Designing a minibinder for an oyster KMT5A-like methyltransferase

The starting design is a 67-residue minibinder, two helices joined by a loop, lying against a helical stretch of an N-lysine methyltransferase KMT5A-like protein from Ostreidae. Every structure and effect described here is computed rather than measured.

Target: MASLSRGKRMLKASLIDRGDCKKSRLSPDAEAKIFCEAGLDKDGFDVKYLSDYKGFGVISTTVHASGDFLLQYAGETLNGQDGEERLKRTTENKIFFYRYKGKELCIDAEGVNDHICQFVNDGKDDANSTMKLKVYNGREYLCLFAKRDIVAGEEILYDYGCDGKNLWWRSKFLLMWILTRLVCQITPQVLILNRMKSMCQNRLKSRPIPLCKRRET

Starting design: QTEEQRLTREITRLLTRLYNHLMRREARHQRGDRENEREDEREEERLIKAIIRLIRELRREQQRQQQ

Here is the predicted structure of the unmutated complex.
């Protein structure tokens, strides 16, 4: 451990300590991959208590260019149903919903103490960053990227994306799809019902659950 | 036979109505039009309940025809 740790630090220092060599900078996606696979947050952020209303937030201590990788949303991956069940029992919402390969999933950051993205607040229209789903070596990650230039001292904010209405509509079309399937199981030869099932399925595919963290009351 | 066909047609009619209702509600909601939201919710609930009742009736009709 110790001998490899020293060599690992020298390699990272070589990549970071480039002096005037700007060619050694990683692309945002390459940087995100390295930190996600290592399970580490990069430097350049402080978690601070902002107010009784907001609680904690994440303040940038460095400058970030538009498109830069910021942080990963780390935690336990669950199916969406288990995440919904946990939301009923939690006093703080630390669950981020997403969709991958047709499955509804979520990441629960409860108990995570070595990553800070869970403290990033909702910016709505004032967001300076955006959450993206990335896949590295067959595993998905939720990664926060700058939408614009961010100066030191600025709070990191992203649009949580979930005001309830998109999830609400999706649940309605899901129910309709279930009802249509039940009828098709009883009378499979009815062409109009098979077409209707396809229309509902297409609605579900064309309106996936947005990447979202639900806004708690 | 004829009762099963009648029930299937009615269920299809109500499912079509529900689909169109949901499409219209989504469009209004995206525009921020909330004028009839409570009535829209009541109409939707009535349609869903009617569809479920008719599905149960269709299943019973099929069971009777197997005897």
């Amino acid at each position: 451990m110790a001998s490899l740790s020293r060599g690992k630090r020298m390699l990272k220092a070589s990549l970071i300590d480039r002096g005037d060599c700007k060619k050694s900078r990683l692309s945002p996606d390459a940087e995100a991959k390295i930190f996600c696979e290592a399970g580490l947050d990069k430097d350049g952020f402080d978690v601070k208590y902002l107010s009784d209303y907001k609680g904690f937030g994440v303040i940038s201590t460095t400058v970030h260019a538009s498109g830069d990788f910021l942080l990963q949303y780390a935690g336990e991956t669950l199916n969406g149903q288990d995440g919904e069940e946990r939301l009923k029992r939690t006093t703080e919402n630390k669950i981020f919903f997403y969709r991958y390969k047709g499955k509804e999933l979520c990441i629960d950051a409860e108990g995570v103490n070595d990553h800070i993205c869970q403290f990033v607040n909702d910016g709505k229209d004032d967001a300076n960053s955006t959450m993206k789903l990335k896949v590295y070596n067959g595993r998905e990650y939720l990664c926060l990227f700058a939408k614009r230039d961010i100066v030191a001292g600025e709070e990191i904010l992203y649009d949580y994306g979930c005001d309830g209405k998109n999830l609400w509509w999706r649940s309605k079309f899901l129910l309709m799809w279930i009802l249509t399937r039940l009828v098709c199981q009883i009378t499979p030869q009815v062409l109009i019902l098979n077409r209707m099932k396809s229309m509902c399925q297409n609605r579900l595919k064309s309106r996936p659950i947005p990447l979202c963290k639900r806004r708690e009351t | 036979q004829t009762e099963e066909q009648r029930l299937t047609r009615e269920i299809t009619r109500l499912l079509t109505r529900l689909y169109n209702h949901l499409m219209r509600r989504e469009a209004r909601h995206q525009r921020g039009d909330r004028e009839n939201e409570r009535e829209d919710e009541r109409e939707e609930e009535r349609l869903i309940k009617a569809i479920i009742r008719l599905i149960r009736e269709l299943r019973r009709e099929q069971q009777r025809q197997q005897q």

The binder's first helix sets L15, Y19 and L22 against a largely hydrophobic target surface that includes F173, M176 and M196. Its second helix rests I48, I55 and L58 on target L175, V183 and I186. Two acidic binder residues add salt bridges, E26 to target R203 and R207, and E44 to target K172. This design is the current lead as we begin.

1. How would binding shift if the binder took on E4M+L15R+Y19F? It would likely weaken. The variant cannot be placed reliably, so only the old contacts guide us. L15 lies against target M176 and M196, an awkward setting for a charge, while Y19F removes a hydroxyl and E4 only grazes the target.

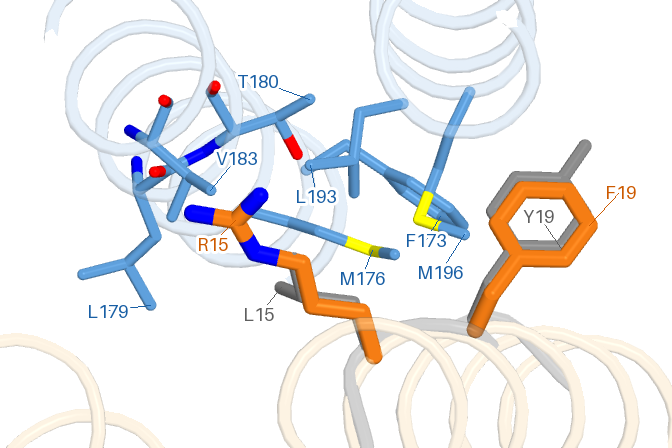
L15R and Y19F laid onto the earlier pose near target F173, M176 and M196, with old side chains gray, new ones orange and target residues blue. These views use one predicted model apiece and draw its polar contacts as dashes; the text goes by what most predictions agree on, which may be fewer bonds.

2. Does L18A+R25P+E26I compromise binding? Yes, the prediction is weaker, and the pose is uncertain. Proline tends to disrupt a helix, here where R25 meets target W168 and W169, and isoleucine cannot keep E26's salt bridges. L18 has only a light contact to lose.

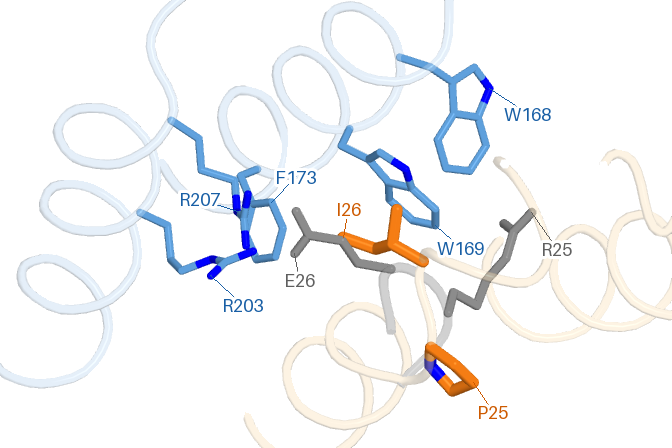
R25P and E26I laid onto the earlier pose near target W168, W169, R203 and R207.

3. How does T8L+Y19W+E44K look for binding? Poor: predicted binding deteriorates, with no dependable pose. Tryptophan may crowd Y19's place among target F173, M176, M199 and C200, and E44K puts a positive charge where an acid paired with target K172.

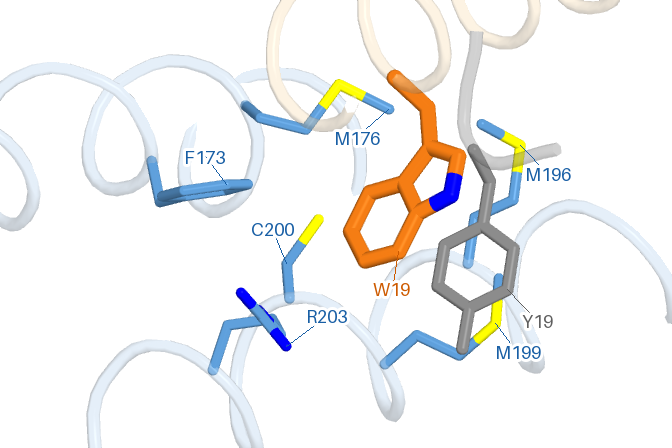
Y19W near target F173, M176, M199 and C200.

4. Does T8V+L15R improve or worsen binding? It is predicted to worsen it, and the binder's placement is unresolved. T8 only brushes the target, so the likelier cause is arginine between target M176 and M196, though the two mutations are not separated.

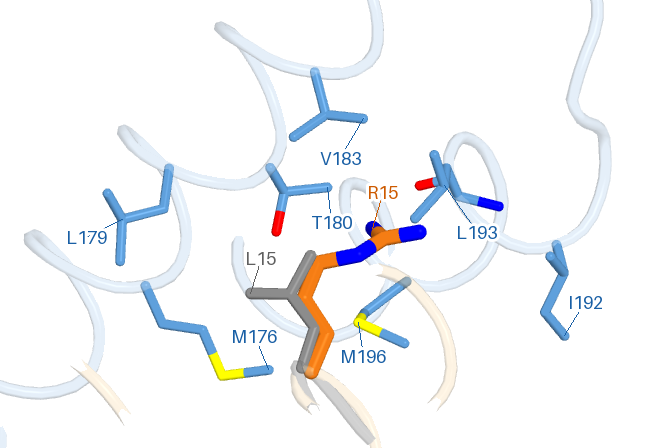
L15R laid onto the earlier pose near target M176 and M196.

5. What would T12Q+L15I+E44R do to binding? It would probably weaken it. Without a trustworthy pose, we can only infer why: glutamine is long and polar beside target L193, isoleucine reshapes the contact with the methionines, and arginine could repel target K172.

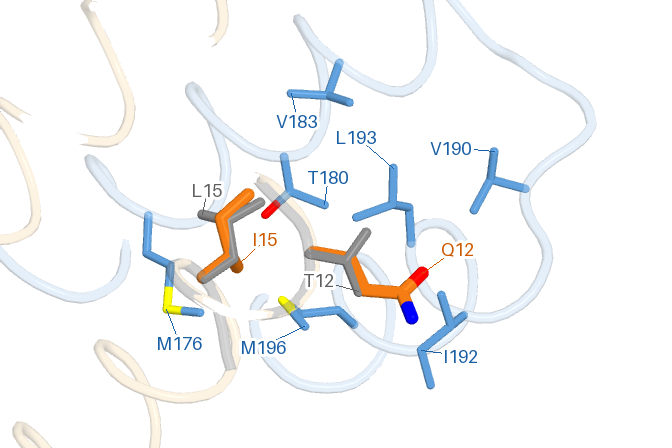
T12Q and L15I laid onto the earlier pose near target M176, L193 and M196.

6. Is binding compromised by T8V+R34L+N36F? No, it is predicted to strengthen. V8 settles against target T187, which threonine only grazed. Binder loop positions 34 and 36 make no lasting target contact before or after, so the contacts explain little of the gain. This design becomes the current lead.

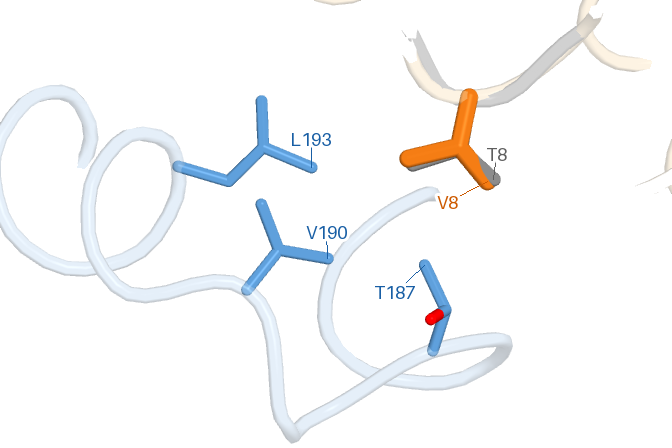
T8V near target T187, V190 and L193, with the old binder laid onto the new pose.

7. What is the outlook for Q30D+E35G+E37D? Very promising: predicted binding improves greatly. The pose shifts, and the binder's loop forms backbone hydrogen bonds with a target strand, G35 to M131 and G32 to L133. Glycine's flexibility may allow that approach, though no mutation is tested alone. D30 comes just within reach of target R99, which now also bonds with binder E26 and H29, while position 37 loses a faint contact with target W168. All three mutations join the current lead.

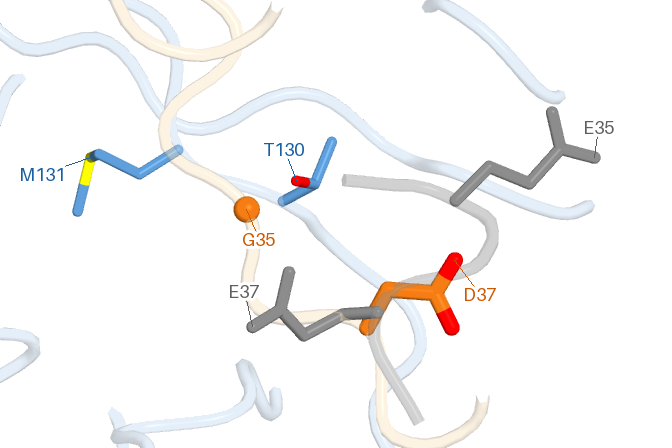
E35G and E37D with target T130 and M131, the old binder laid onto the new pose.

8. Is L15F+G32N+R38E a help or a hindrance? A large hindrance, by prediction. E38 gives up arginine's salt bridge to target D159. The pose moves, with N32 bonding to the backbone of target F97 instead of L133. The bulkier F15 reaches target L179 and L193 but leaves M196, so touching more residues need not mean a better fit.

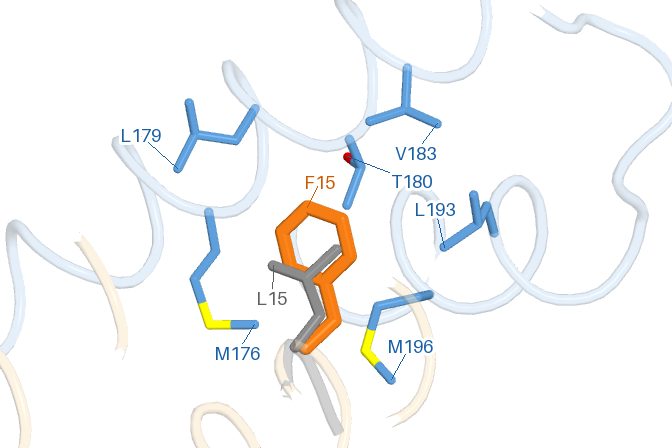
L15F near target M176, L179, L193 and M196, with the old binder laid onto the new pose.

9. How would binding respond to E41K+R42E+E44P? It would likely weaken. Binder E41 and E44 both lose salt bridges to target K172, and position 42 loses its bridge to target D125. K41 finds target D159 and P44 touches target W168, apparently too little compensation, and proline may also strain the second helix.

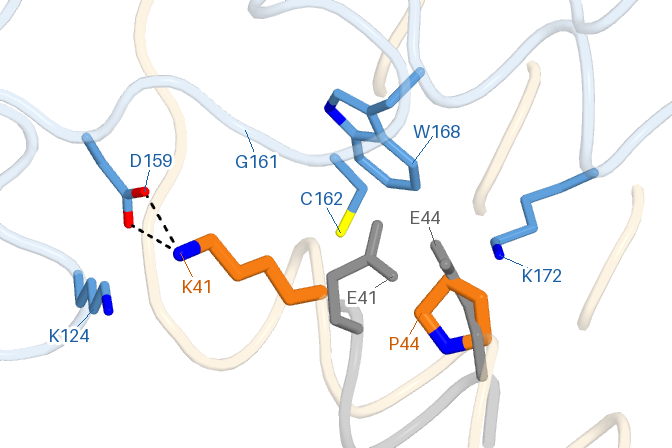
E41K and E44P near target D159, W168 and K172.

10. Does G35S+R38P+E41M cost any binding? Yes, the predicted loss is large. S35 lacks glycine's backbone bond to target M131, P38 cannot pair with target D159, and M41 cannot pair with target K172. Three specific polar interactions give way to glancing contacts.

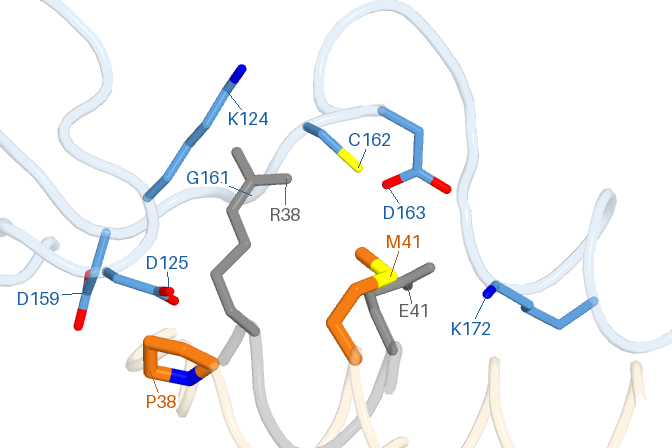
R38P and E41M near target D125, D159 and K172.

11. How does L18V+L22N look? Very poor: modelled binding falls sharply. V18 still touches target M176. N22 hydrogen bonds to the backbone of target K172 and stays beside F173, but a small polar amide probably covers that aromatic surface less well than leucine. Binder L15 also loses contact with target M176 and T180.

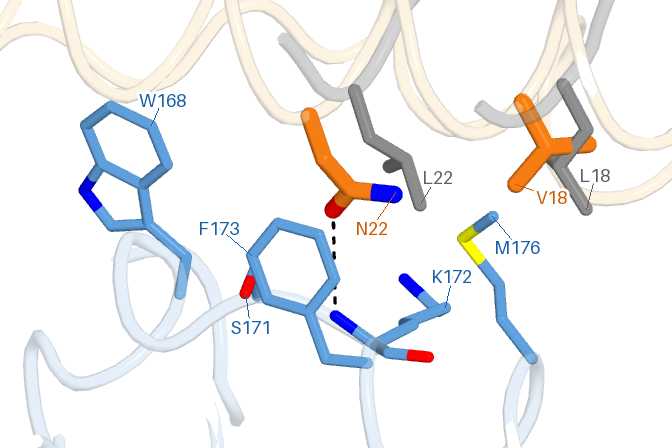
L18V and L22N near target K172, F173 and M176.

12. Can you tell me whether R25D+E45D improves or worsens binding to the target? It is predicted to improve it. R25 sat near the like charge of target K172; D25 removes that repulsion and touches both target W168 and W169. D45 adds a salt bridge to K172 where E45 had no stable contact. Both changes plausibly suit the lysine, and this design becomes the current lead.

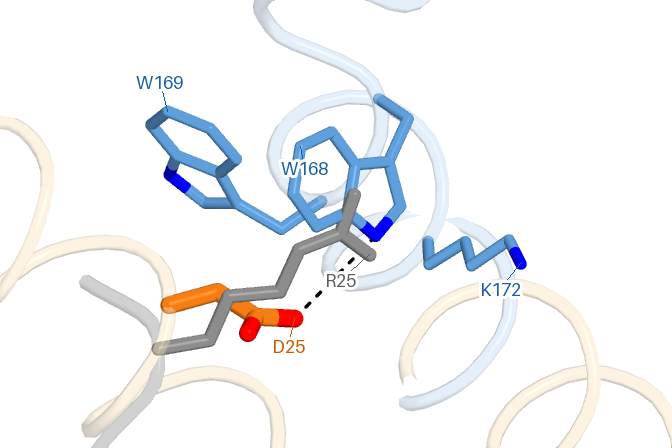
R25D near target W168, W169 and K172.

13. Where would L15R+F36H+R38E take binding? It would probably weaken greatly. Binder R38 pairs with target D125 and D159, whereas E38 faces D125 with a like charge. R15 gains a hydrogen bond to target T180 but brings charge into a hydrophobic patch. H36 bonds to target D159 yet loses G161, and binder G35 lets go of the strand.

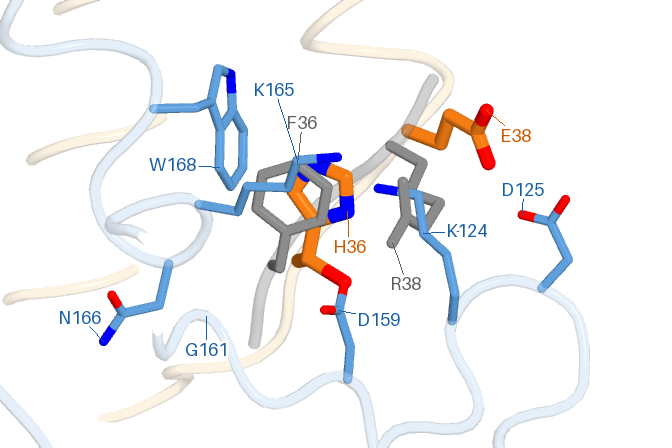
F36H and R38E near target D125, D159, G161 and W168.

14. Does D30M+E41W+I48L undermine binding? Yes, severely, in the prediction. M30 loses the salt bridge to target R99, and W41 loses the one to target K172 despite lying against target C162 and W168. L48 keeps isoleucine's partners, so the lost charge pairs are the likelier explanation.

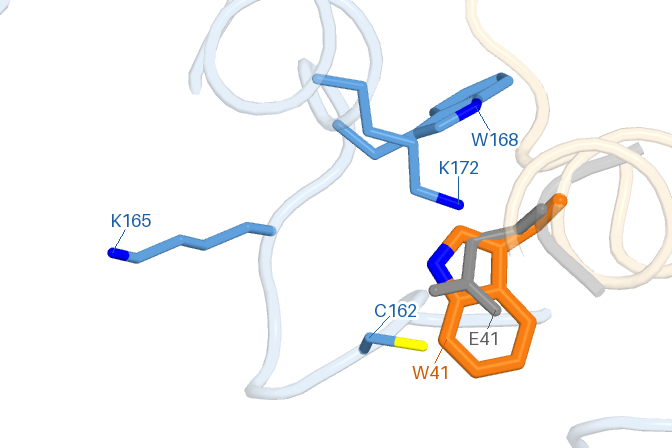
E41W near target C162, W168 and K172.

15. How does D25E+L34I+I52E bode for binding? Badly: a steep decline is predicted. Binder L34 nestles among target F96, Y98, M131, K132, L133 and L142. Isoleucine, branching nearer the backbone, loses F96, Y98, L142 and the backbone bond to M131. Meanwhile E25 loses target W169, and the charged E52 hardly reaches target L179.

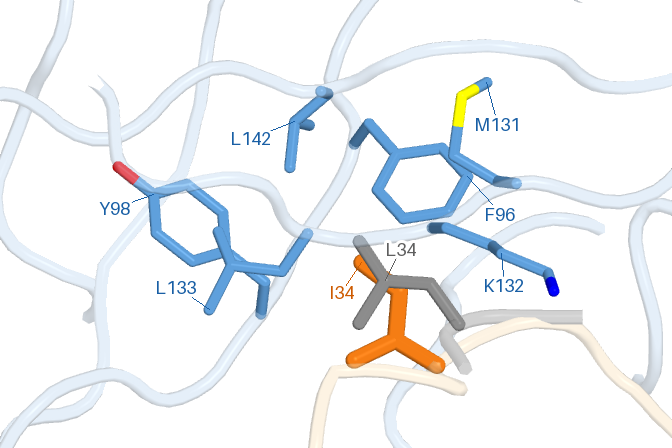
L34I near target F96, Y98, M131, L133 and L142.

The best overall is design 12, which carries T8V+R25D+Q30D+R34L+E35G+N36F+E37D+E45D. It is predicted to bind far better than the start, with a confidently modelled interface.

Final design: QTEEQRLVREITRLLTRLYNHLMRDEARHDRGDLGFDREDEREEDRLIKAIIRLIRELRREQQRQQQ

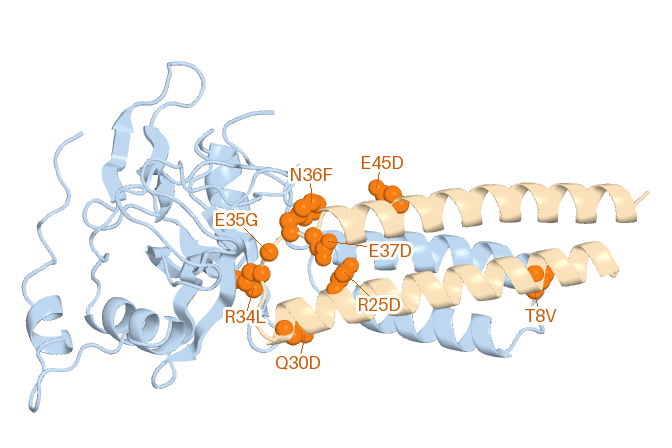
The final complex, with the target pale blue, the binder pale orange and side chains that differ from the start as orange spheres.

So what does this target want? Because mutations came in groups, individual preferences remain inferences. Along its helices, the predictions favor a hydrophobic binder face: L15, Y19 and L22 against target M196, M176 and F173, with I48, I52 and I55 against target L175, L179 and V183. At its strands, they favor a close-fitting binder loop, with leucine at 34, glycines at 32 and 35 bonding backbone to backbone, and F36 nearby against target W168.

They also favor matched charges: acids at binder 26 and 30 for target R99, acids at 41, 44 and 45 for target K172, a short aspartate at 25, and arginines at 38 and 42 for the acidic patch of target D125 and D159. They disfavor prolines in the helices, polar or charged residues on the hydrophobic face, reversed charges at the salt bridges, and even modest changes of shape at binder positions 15 and 34.